# Fitting a minibinder to a DUF2383 protein

The surface covered by the starting binder was the side of a helix, where leucine, valine, tryptophan and phenylalanine side chains formed a greasy strip edged with charges. It belonged to a bacterial DUF2383 domain-containing protein, and the binder was a helical miniprotein of 94 residues.

Target sequence: MTAISKTTEILNDLIEINNDRIEGYTRAIEDSEAIDVDLKTLFEYYIQQTKGFNRDLSAEVSKLGEAPEEGTRMSGKLHRLWLDVKAKFTGSDRKSILEECERGEDASKEAYTEALADSEGLPEEIVKLISQQADKQREGHDKIKALRDAQV

Starting binder: MSVKEKYQKLFKENEKENVKTLRKIAKKSGFSKEDQKKFVKYFKEMLKMDPNDPEGKEAYNKYLEIFDVVAEEIGPSKEINKFKNLIEKILKDQ

The two are predicted to dock like this:
Amino acid sequence: MTAISKTTEILNDLIEINNDRIEGYTRAIEDSEAIDVDLKTLFEYYIQQTKGFNRDLSAEVSKLGEAPEEGTRMSGKLHRLWLDVKAKFTGSDRKSILEECERGEDASKEAYTEALADSEGLPEEIVKLISQQADKQREGHDKIKALRDAQV
Amino acid sequence: MSVKEKYQKLFKENEKENVKTLRKIAKKSGFSKEDQKKFVKYFKEMLKMDPNDPEGKEAYNKYLEIFDVVAEEIGPSKEINKFKNLIEKILKDQ
């Protein structure tokens, strides 16, 4: 695998999981009679943060002469459809919404961890970008986890 | 006999095999053991719903979407197509 091909694959994998993160929070806001304005505001902040992540990642893919990823993981799409079914038959509450968000944050954390673990040979600027995004994503992960854990 | 009662009866005629097949599909799709049971349970509850009611129509469409994504992820099969076709007939007969 060429250095450009490896770099593009890692960046596009992150774009893909970030698209899943955006869709997850978007669904949480739309299904959100169970959550207050403050939580909706936080979710919108993570949506905008993640769009910013993908803008920067897509710029790097384009600089390499490659096409940035536009989709989500099929497993993420299936999971969101399944959550819609579960919500119909059992309803949604604040705790279950936060549990879903935390699951999404876990998947994002794993993706950034894997990208950094596989970053040998990547340009230093790209590794730095990924590391900075990973740090910000981890802050979001920890915040969501704390909010989920505060539910009774 | 209403549309939902017709297809509920058809499902029950081979209920053991239909339940086994639904659970196998959910298992292959990566559902936990708990969610495999719920997948079957909610499918059966969906069959009791009126496809002309907005809530029922939404439930039928969500399962149809799930089967479409499952077919893309793990490959199409006669078993997946059986349940897709059942839902499509229910929605069409409304």
């Amino acid at each position: 695998m060429t250095a450009i091909s490896k770099t593009t694959e890692i960046l596009n994998d992150l774009i893909e999981i970030n698209n899943d993160r955006i869709e997850g929070y978007t669904r949480a806001i739309e299904d959100s009679e169970a959550i207050d304005v403050d939580l909706k505001t936080l979710f919108e902040y993570y949506i905008q943060q993640t769009k910013g992540f993908n803008r920067d990642l897509s710029a790097e893919v384009s600089k390499l002469g490659e096409a940035p990823e536009e989709g989500t993981r099929m497993s993420g799409k299936l999971h969101r459809l399944w959550l819609d079914v579960k919500a119909k038959f059992t309803g949604s509450d604040r705790k279950s919404i936060l549990e879903e968000c935390e699951r999404g944050e876990d998947a994002s954390k794993e993706a950034y961890t894997e990208a950094l673990a596989d970053s040998e040979g990547l340009p230093e600027e790209i590794v730095k970008l990924i590391s900075q995004q990973a740090d910000k994503q981890r802050e979001g992960h920890d915040k969501i986890k704390a909010l989920r854990d505060a539910q009774v | 006999m209403s549309v939902k009662e017709k297809y509920q009866k058809l499902f029950k005629e081979n209920e053991k095999e239909n339940v086994k097949t639904l659970r196998k599909i959910a298992k292959k799709s990566g559902f936990s053991k708990e969610d495999q049971k719920k997948f079957v349970k909610y499918f059966k509850e969906m069959l009791k719903m009126d496809p002309n009611d907005p809530e029922g129509k939404e439930a039928y469409n969500k399962y149809l979407e799930i089967f479409d994504v499952v077919a893309e992820e793990i490959g199409p099969s006669k078993e997946i197509n059986k349940f897709k076709n059942l839902i499509e007939k229910i929605l069409k007969d409304q």

All structures and binding effects here were computed rather than measured, and may be mistaken.

At the outset, binder helices 3 and 4 lay along target Leu78, Leu81, Trp82, Val85 and Phe89. Each variant was built on and compared with the best design so far, called the template. Every substitution was in the binder.

## I66V

Binder Ile66 nestled against target Leu78, Leu81 and Trp82. Bearing I66V, the binder was predicted to bind less strongly. Valine, one carbon shorter, only grazed target Leu81 and Val85, suggesting that it lacked the reach to fill this hydrophobic spot.

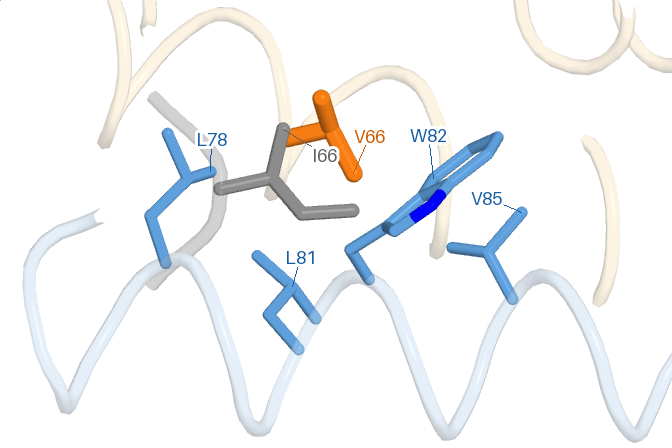
I66V beside target Leu78, Leu81, Trp82 and Val85, with the old side chain gray, the new one orange and target residues blue. The close-ups each come from a single predicted structure, whose polar contacts are dashed; some don't hold up in repeat predictions, and the text doesn't count them.

## I66F, E72W and E73A

Besides replacing Ile66, this variant changed binder Glu72 and Glu73, which both brushed target Met74. Predicted affinity fell sharply, and no reliable binding pose emerged. Phenylalanine may have been too bulky at 66, but the three effects could not be separated.

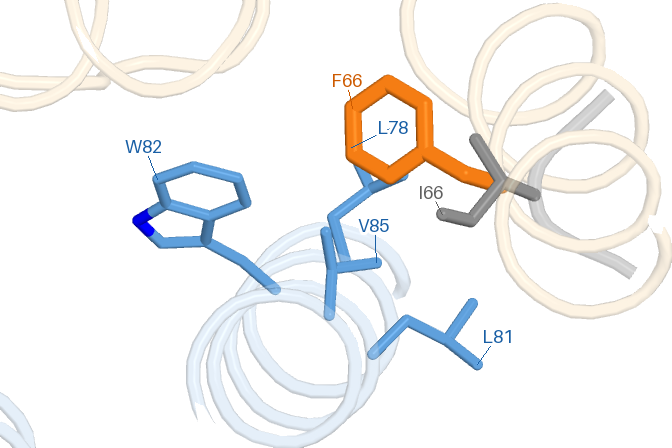
I66F with target Leu78, Leu81, Trp82 and Val85.

## F31Y, D35T and Y63F

Binder Phe31 touched target Leu78 and Trp82, Asp35 hydrogen-bonded to Trp82 and paired with Lys86, and Tyr63 met Val85. The variant was expected to bind far less avidly than the template. It could not be placed confidently on the target. Threonine cannot form a salt bridge, which offered one possible explanation.

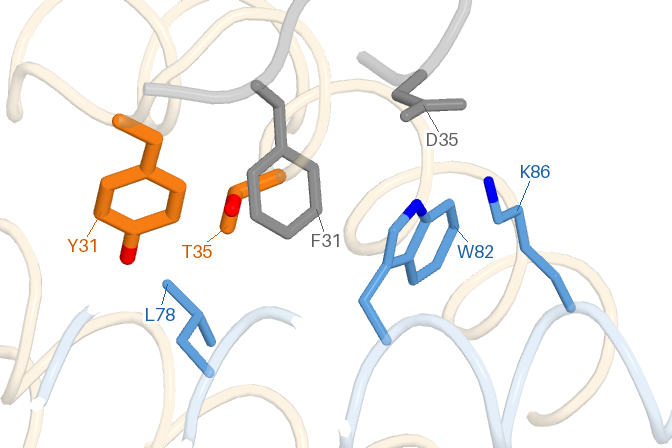
D35T and F31Y, laid onto the earlier pose, with target Leu78, Trp82 and Lys86.

## E34G, K37F and M49R

Binder Glu34 and Lys37 had no steady partners, while Met49 rested on target Phe89. On this prediction, the substitutions made binding stronger, and the variant became the template.

The Gly34 backbone hydrogen-bonded to target Asp20, and Phe37 settled against Ala107 and Glu110. Arg49 kept the Phe89 contact and added a hydrogen bond to the target's Lys88 backbone. Binder Lys33 also reached target Asp13 and Glu16, and binder Arg23 paired with Glu114. Although some contacts with target Val85 and Lys88 faded, spreading onto neighboring helices probably outweighed that loss.

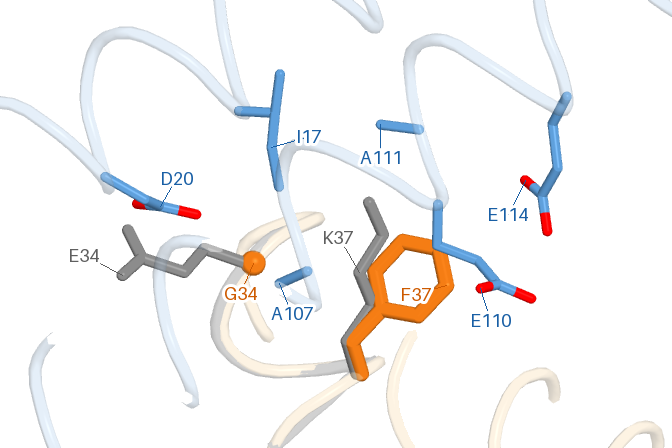
K37F and E34G, with the old binder laid onto the new pose, near target Asp20, Ala107 and Glu110.

## K38E, R49M and V70I

Binder Lys38 lay against target Trp82 and Arg103 and paired with Glu100. Arg49 held the target's Lys88 backbone, and Val70 touched Leu78. The modelled complex was less tight than the template's.

Glu38 gained a salt bridge to target Arg103 but faced the like charge of Glu100. Met49 lost the backbone bond, while Ile70 still met Leu78. Either the repulsion or the missing bond could have contributed.

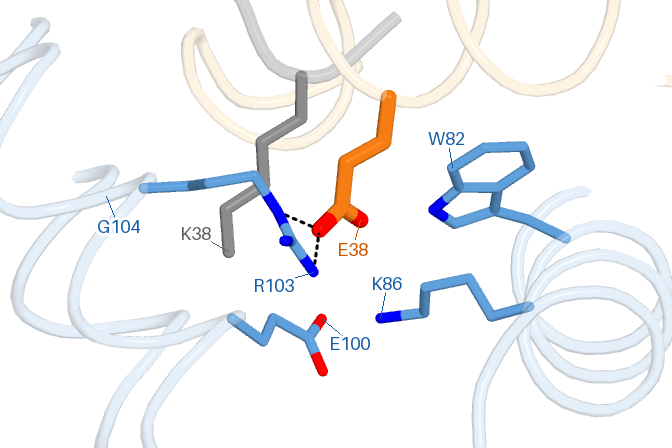
K38E among target Trp82, Glu100 and Arg103.

## F31W, F37M and K38I

In the template, binder Phe31 touched target Met74, Leu78 and Trp82, Phe37 covered Ala107 and Glu110, and Lys38 paired with Glu100. With these substitutions, the binder was predicted to bind far less strongly.

Trp31 and Met37 kept their predecessors' partners, and Ile38 retained only Trp82. Elsewhere, binder Lys33 left target Glu16 and Ile17, and binder Ile66 left Leu78. The new shapes may have unsettled the fit, though no single cause stood out.

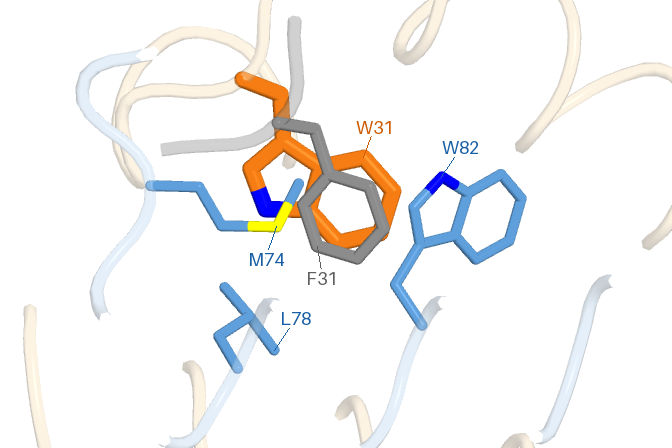
F31W against target Met74, Leu78 and Trp82.

## R23K, G34K and R49M

Binder Arg23 paired with target Glu114, Gly34 bonded to Asp20, and Arg49 bonded to the Lys88 backbone. Computed affinity went down. All three interactions disappeared, and Lys34 only skimmed target Ile17, Asp20 and Ala107. A side chain at 34 may have prevented the close backbone approach that glycine allowed.

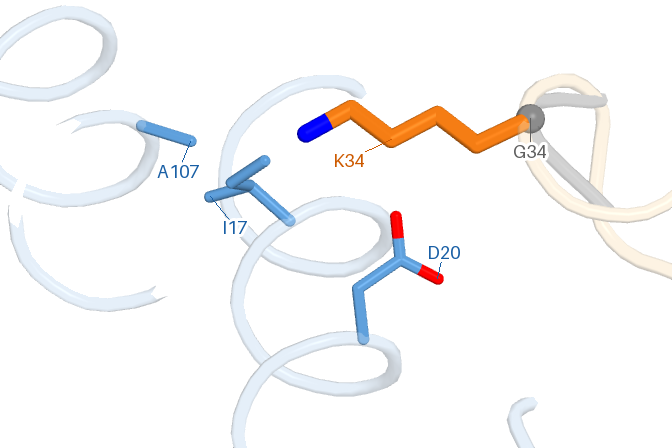
G34K, with the old binder laid onto the new pose, near target Ile17, Asp20 and Ala107.

## S29G, R49M and L86M

Binder Ser29 lightly touched target Arg73, Met74 and Leu78, Arg49 engaged Lys88 and Phe89, and binder Leu86 had no steady target contact. This variant was expected to bind less avidly than the template.

Gly29 and Met86 changed little at the interface, while Met49 again gave up the backbone bond. All three variants carrying R49M had fallen behind, hinting that arginine's hydrogen bond mattered, although the substitution was never tested alone.

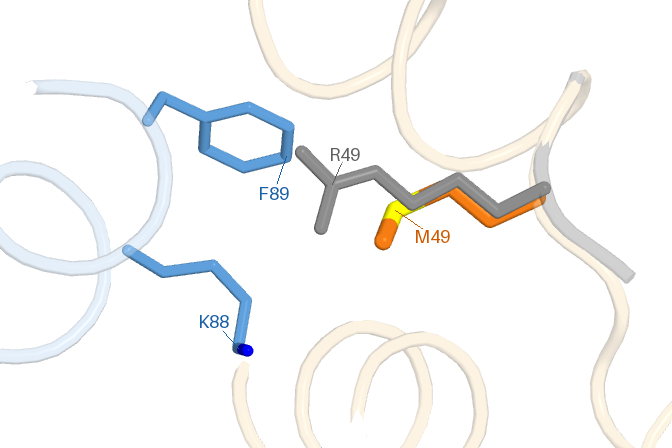
R49M beside target Lys88 and Phe89.

## R23L, Y63V and E73Y

Binder Arg23 paired with target Glu114, Tyr63 touched Val85 and Phe89, and Glu73 hydrogen-bonded to Ser75. The prediction was for weaker binding.

Leu23 found no steady partner, Val63 reached only Phe89, and Tyr73 leaned on Ser75 without the hydrogen bond. Binder Arg49 also lost its bond to target Lys88. Several small losses probably added up.

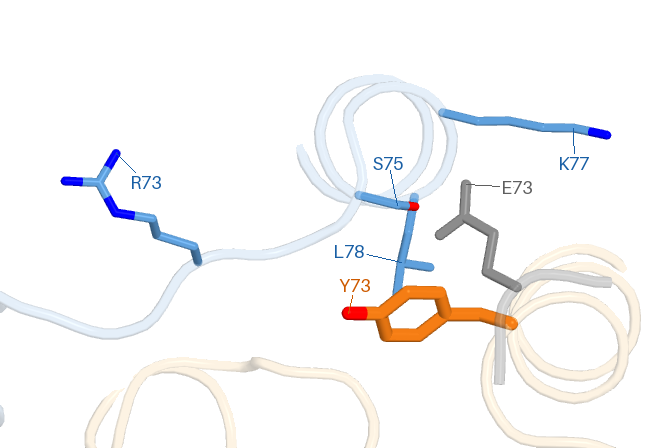
E73Y near target Arg73, Ser75, Lys77 and Leu78.

## K41F, A59V and V70I

Binder Lys41 formed a salt bridge with target Asp106, Ala59 scarcely reached Phe89, and Val70 touched Leu78. The modelled complex was tighter, and this variant became the template.

Phe41 lay against target Arg103, an arrangement that can suit an aromatic ring and a positive charge. Val59 reached both Lys88 and Phe89, and Ile70 stayed on Leu78. Fuller packing from the group apparently outweighed the loss of salt bridges to target Asp13, Asp106 and Glu114.

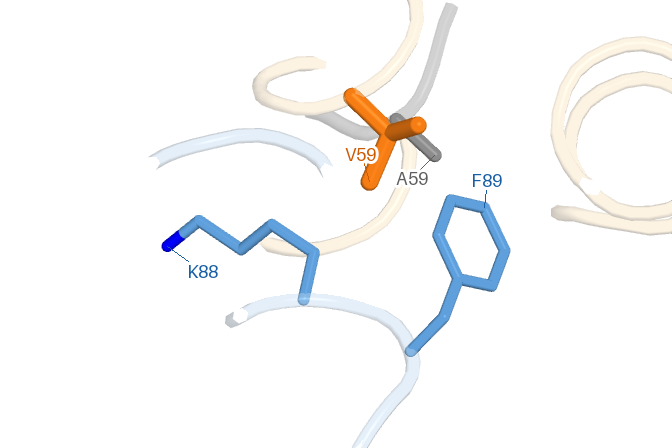
A59V against target Lys88 and Phe89.

## F31N, K33S and F39L

Binder Phe31 and Phe39 both pressed against target Trp82, while Lys33 stretched across Asp13, Glu16, Ile17 and Ala111 and paired with Glu114. Bearing all three substitutions, the binder was predicted to bind far less strongly. No dependable pose was found, plausibly because both parts of the interface lost large side chains at once.

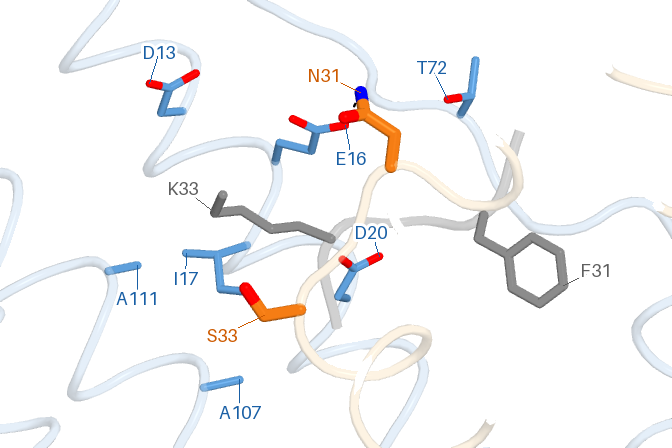
K33S and F31N, with target Asp13, Glu16, Ile17 and Ala111.

## K38L

Binder Lys38 rested on target Trp82 and paired with Glu100. Computed affinity stayed about level, and the template was kept.

Leucine preserved the Trp82 contact without the charge pair, while salt bridges returned between binder Arg23 and target Glu114, and between binder Lys33 and target Asp13. The Glu100 pairing thus seemed dispensable, or at least replaceable.

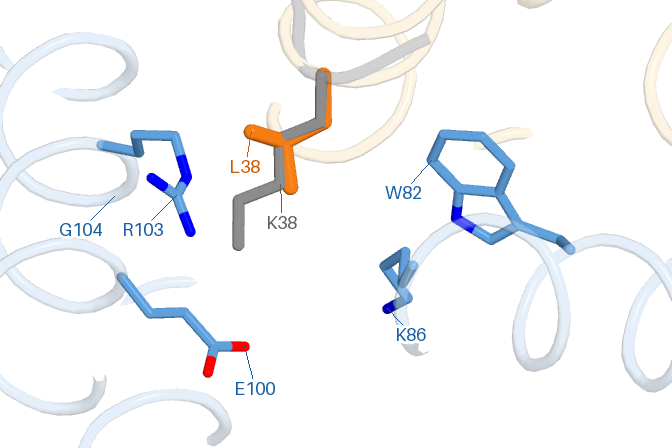
K38L among target Trp82, Lys86, Glu100 and Arg103.

## R23K

In this template, binder Arg23 paired with target Glu110. With R23K alone, the binder was expected to bind more avidly, and it became the new template.

Lys23 paired with both Glu110 and Glu114, so its compact charged tip may have fitted better between them. It had found no steady partner alongside G34K and R49M, suggesting that the benefit depended on its surroundings.

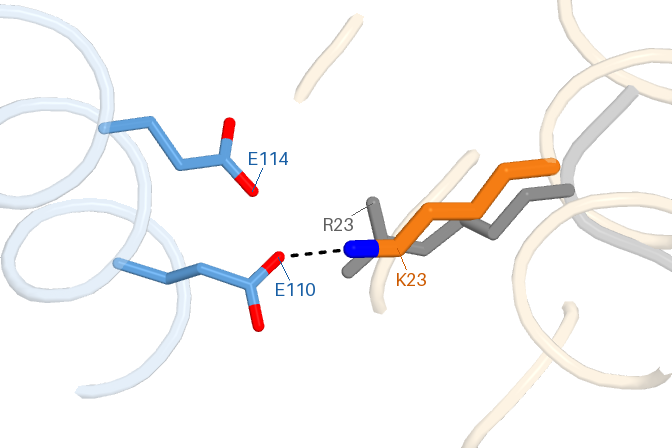
R23K with target Glu110 and Glu114.

## F37K

Binder Phe37 covered target Asp106, Ala107 and Glu110. On this prediction, restoring lysine made binding much weaker.

Lys37 formed a salt bridge with Glu110 but lost the ring's packing. The bridge from binder Lys23 to Glu110 vanished too, as did the Gly34 bond to target Asp20. Despite the acidic surroundings, this spot apparently needed a broad nonpolar face over the small Ala107, which may also have steadied nearby contacts.

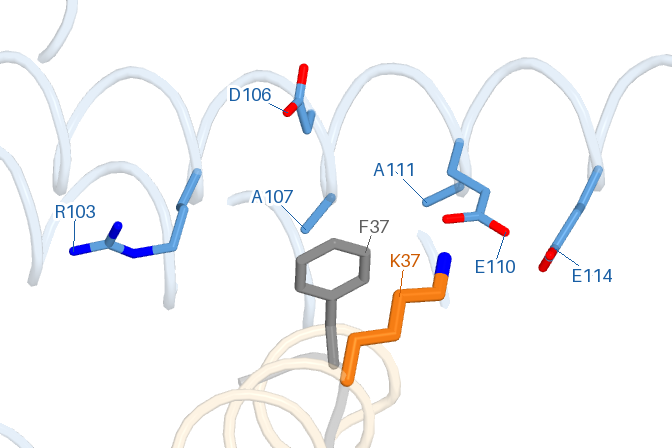
F37K near target Asp106, Ala107 and Glu110.

## D35L, F37D and E73A

Binder Asp35 bonded to target Trp82 and Lys86, Phe37 covered the Ala107 patch, and Glu73 bonded to Ser75. The modelled complex was far less tight than the template's.

Leu35 touched target Asp20 and Trp82 but made neither polar bond, and Asp37 and Ala73 had no steady partners. Losing the ring at 37 was a likely contributor, especially with a negative charge placed in an acidic region.

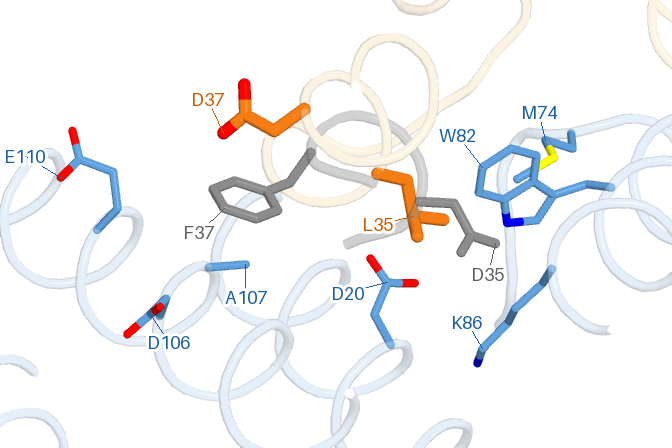
D35L and F37D, with target Asp20, Trp82, Lys86, Ala107 and Glu110.

## K27R, S29Q and Y42F

Binder Lys27 grazed target Glu9, and Ser29 grazed Met74 and Leu78. Tyr42 sat among target Trp82, Val85, Lys86 and Phe89, hydrogen-bonding to Glu100 and Arg103. The substituted binder was predicted to bind less strongly.

Arg27 gained a salt bridge to target Asp13, and Gln29 settled on Leu78. Phe42 kept the ring contacts but lost both hydrogen bonds, making the missing hydroxyl the likeliest cost.

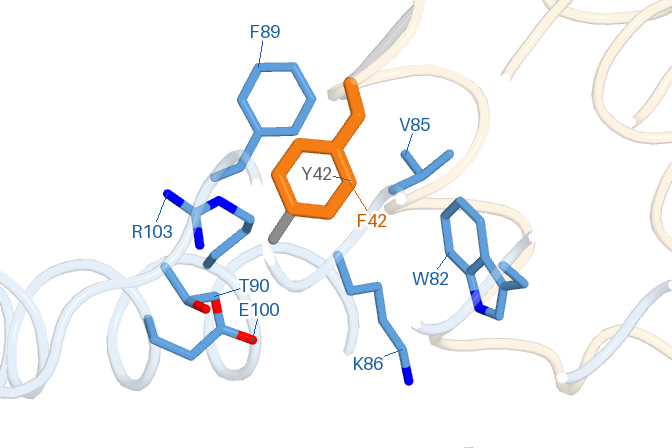
Y42F among target Trp82, Val85, Lys86, Phe89, Glu100 and Arg103.

## K33V

Binder Lys33 ran past target Asp13, Glu16, Ile17 and Ala111 to pair with Glu114. Computed affinity dropped with valine in its place. Val33 kept the first three contacts but missed Ala111 and Glu114, suggesting that lysine's length and charge helped it span two target helices.

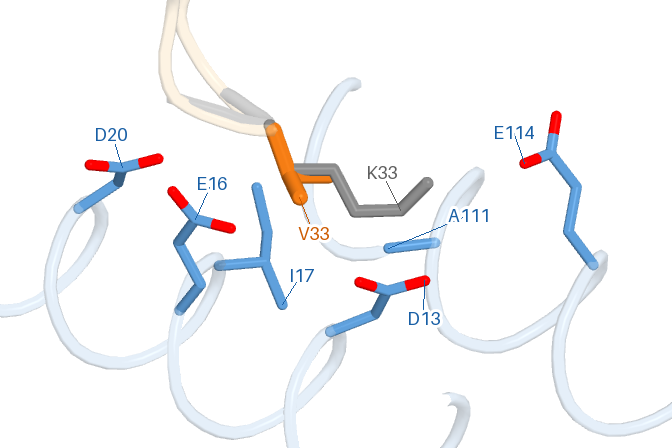
K33V near target Asp13, Glu16, Ile17, Ala111 and Glu114.

## What this target wants from a binder

The best design was the single R23K variant, which also carried forward E34G, K37F, M49R, K41F, A59V and V70I. It was predicted to bind far better than the start, with a confidently modelled interface.

Final binder: MSVKEKYQKLFKENEKENVKTLKKIAKKSGFSKGDQFKFVFYFKEMLKRDPNDPEGKEVYNKYLEIFDVIAEEIGPSKEINKFKNLIEKILKDQ

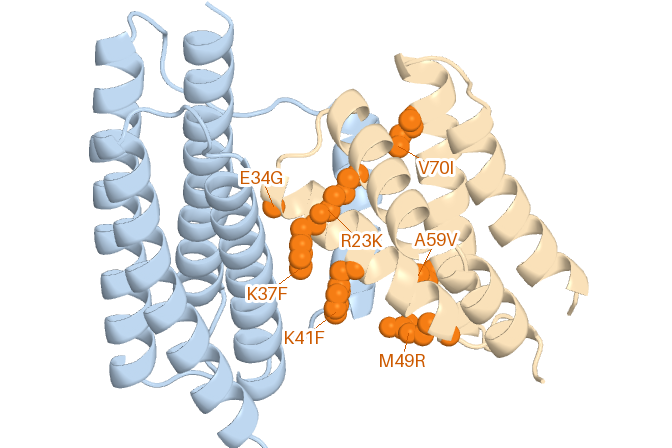
The whole final complex, with the target pale blue, the binder pale orange and side chains that differ from the start as orange spheres.

The predictions favored a snug hydrophobic cover for target Leu78, Leu81 and Trp82, supplied by binder Phe31, Phe39 and Ile66, and a second foothold with Phe37 over target Ala107. Around that foothold, they favored lysines at binder positions 23 and 33 to reach target Glu110 and Glu114. Single substitutions supported the choices at 23, 33, 37 and 66, while position 38 accepted lysine or leucine.

Evidence from grouped substitutions was less certain. It favored binder Gly34 for approaching target Asp20, and Asp35, Tyr42 and Arg49 for their polar bonds. Phe41, Val59 and Ile70 together appeared to improve packing.

The predictions argued against shortening binder Ile66 or Lys33, against trading the ring of Phe37 for a charge and, more tentatively, against placing an acid beside target Glu100.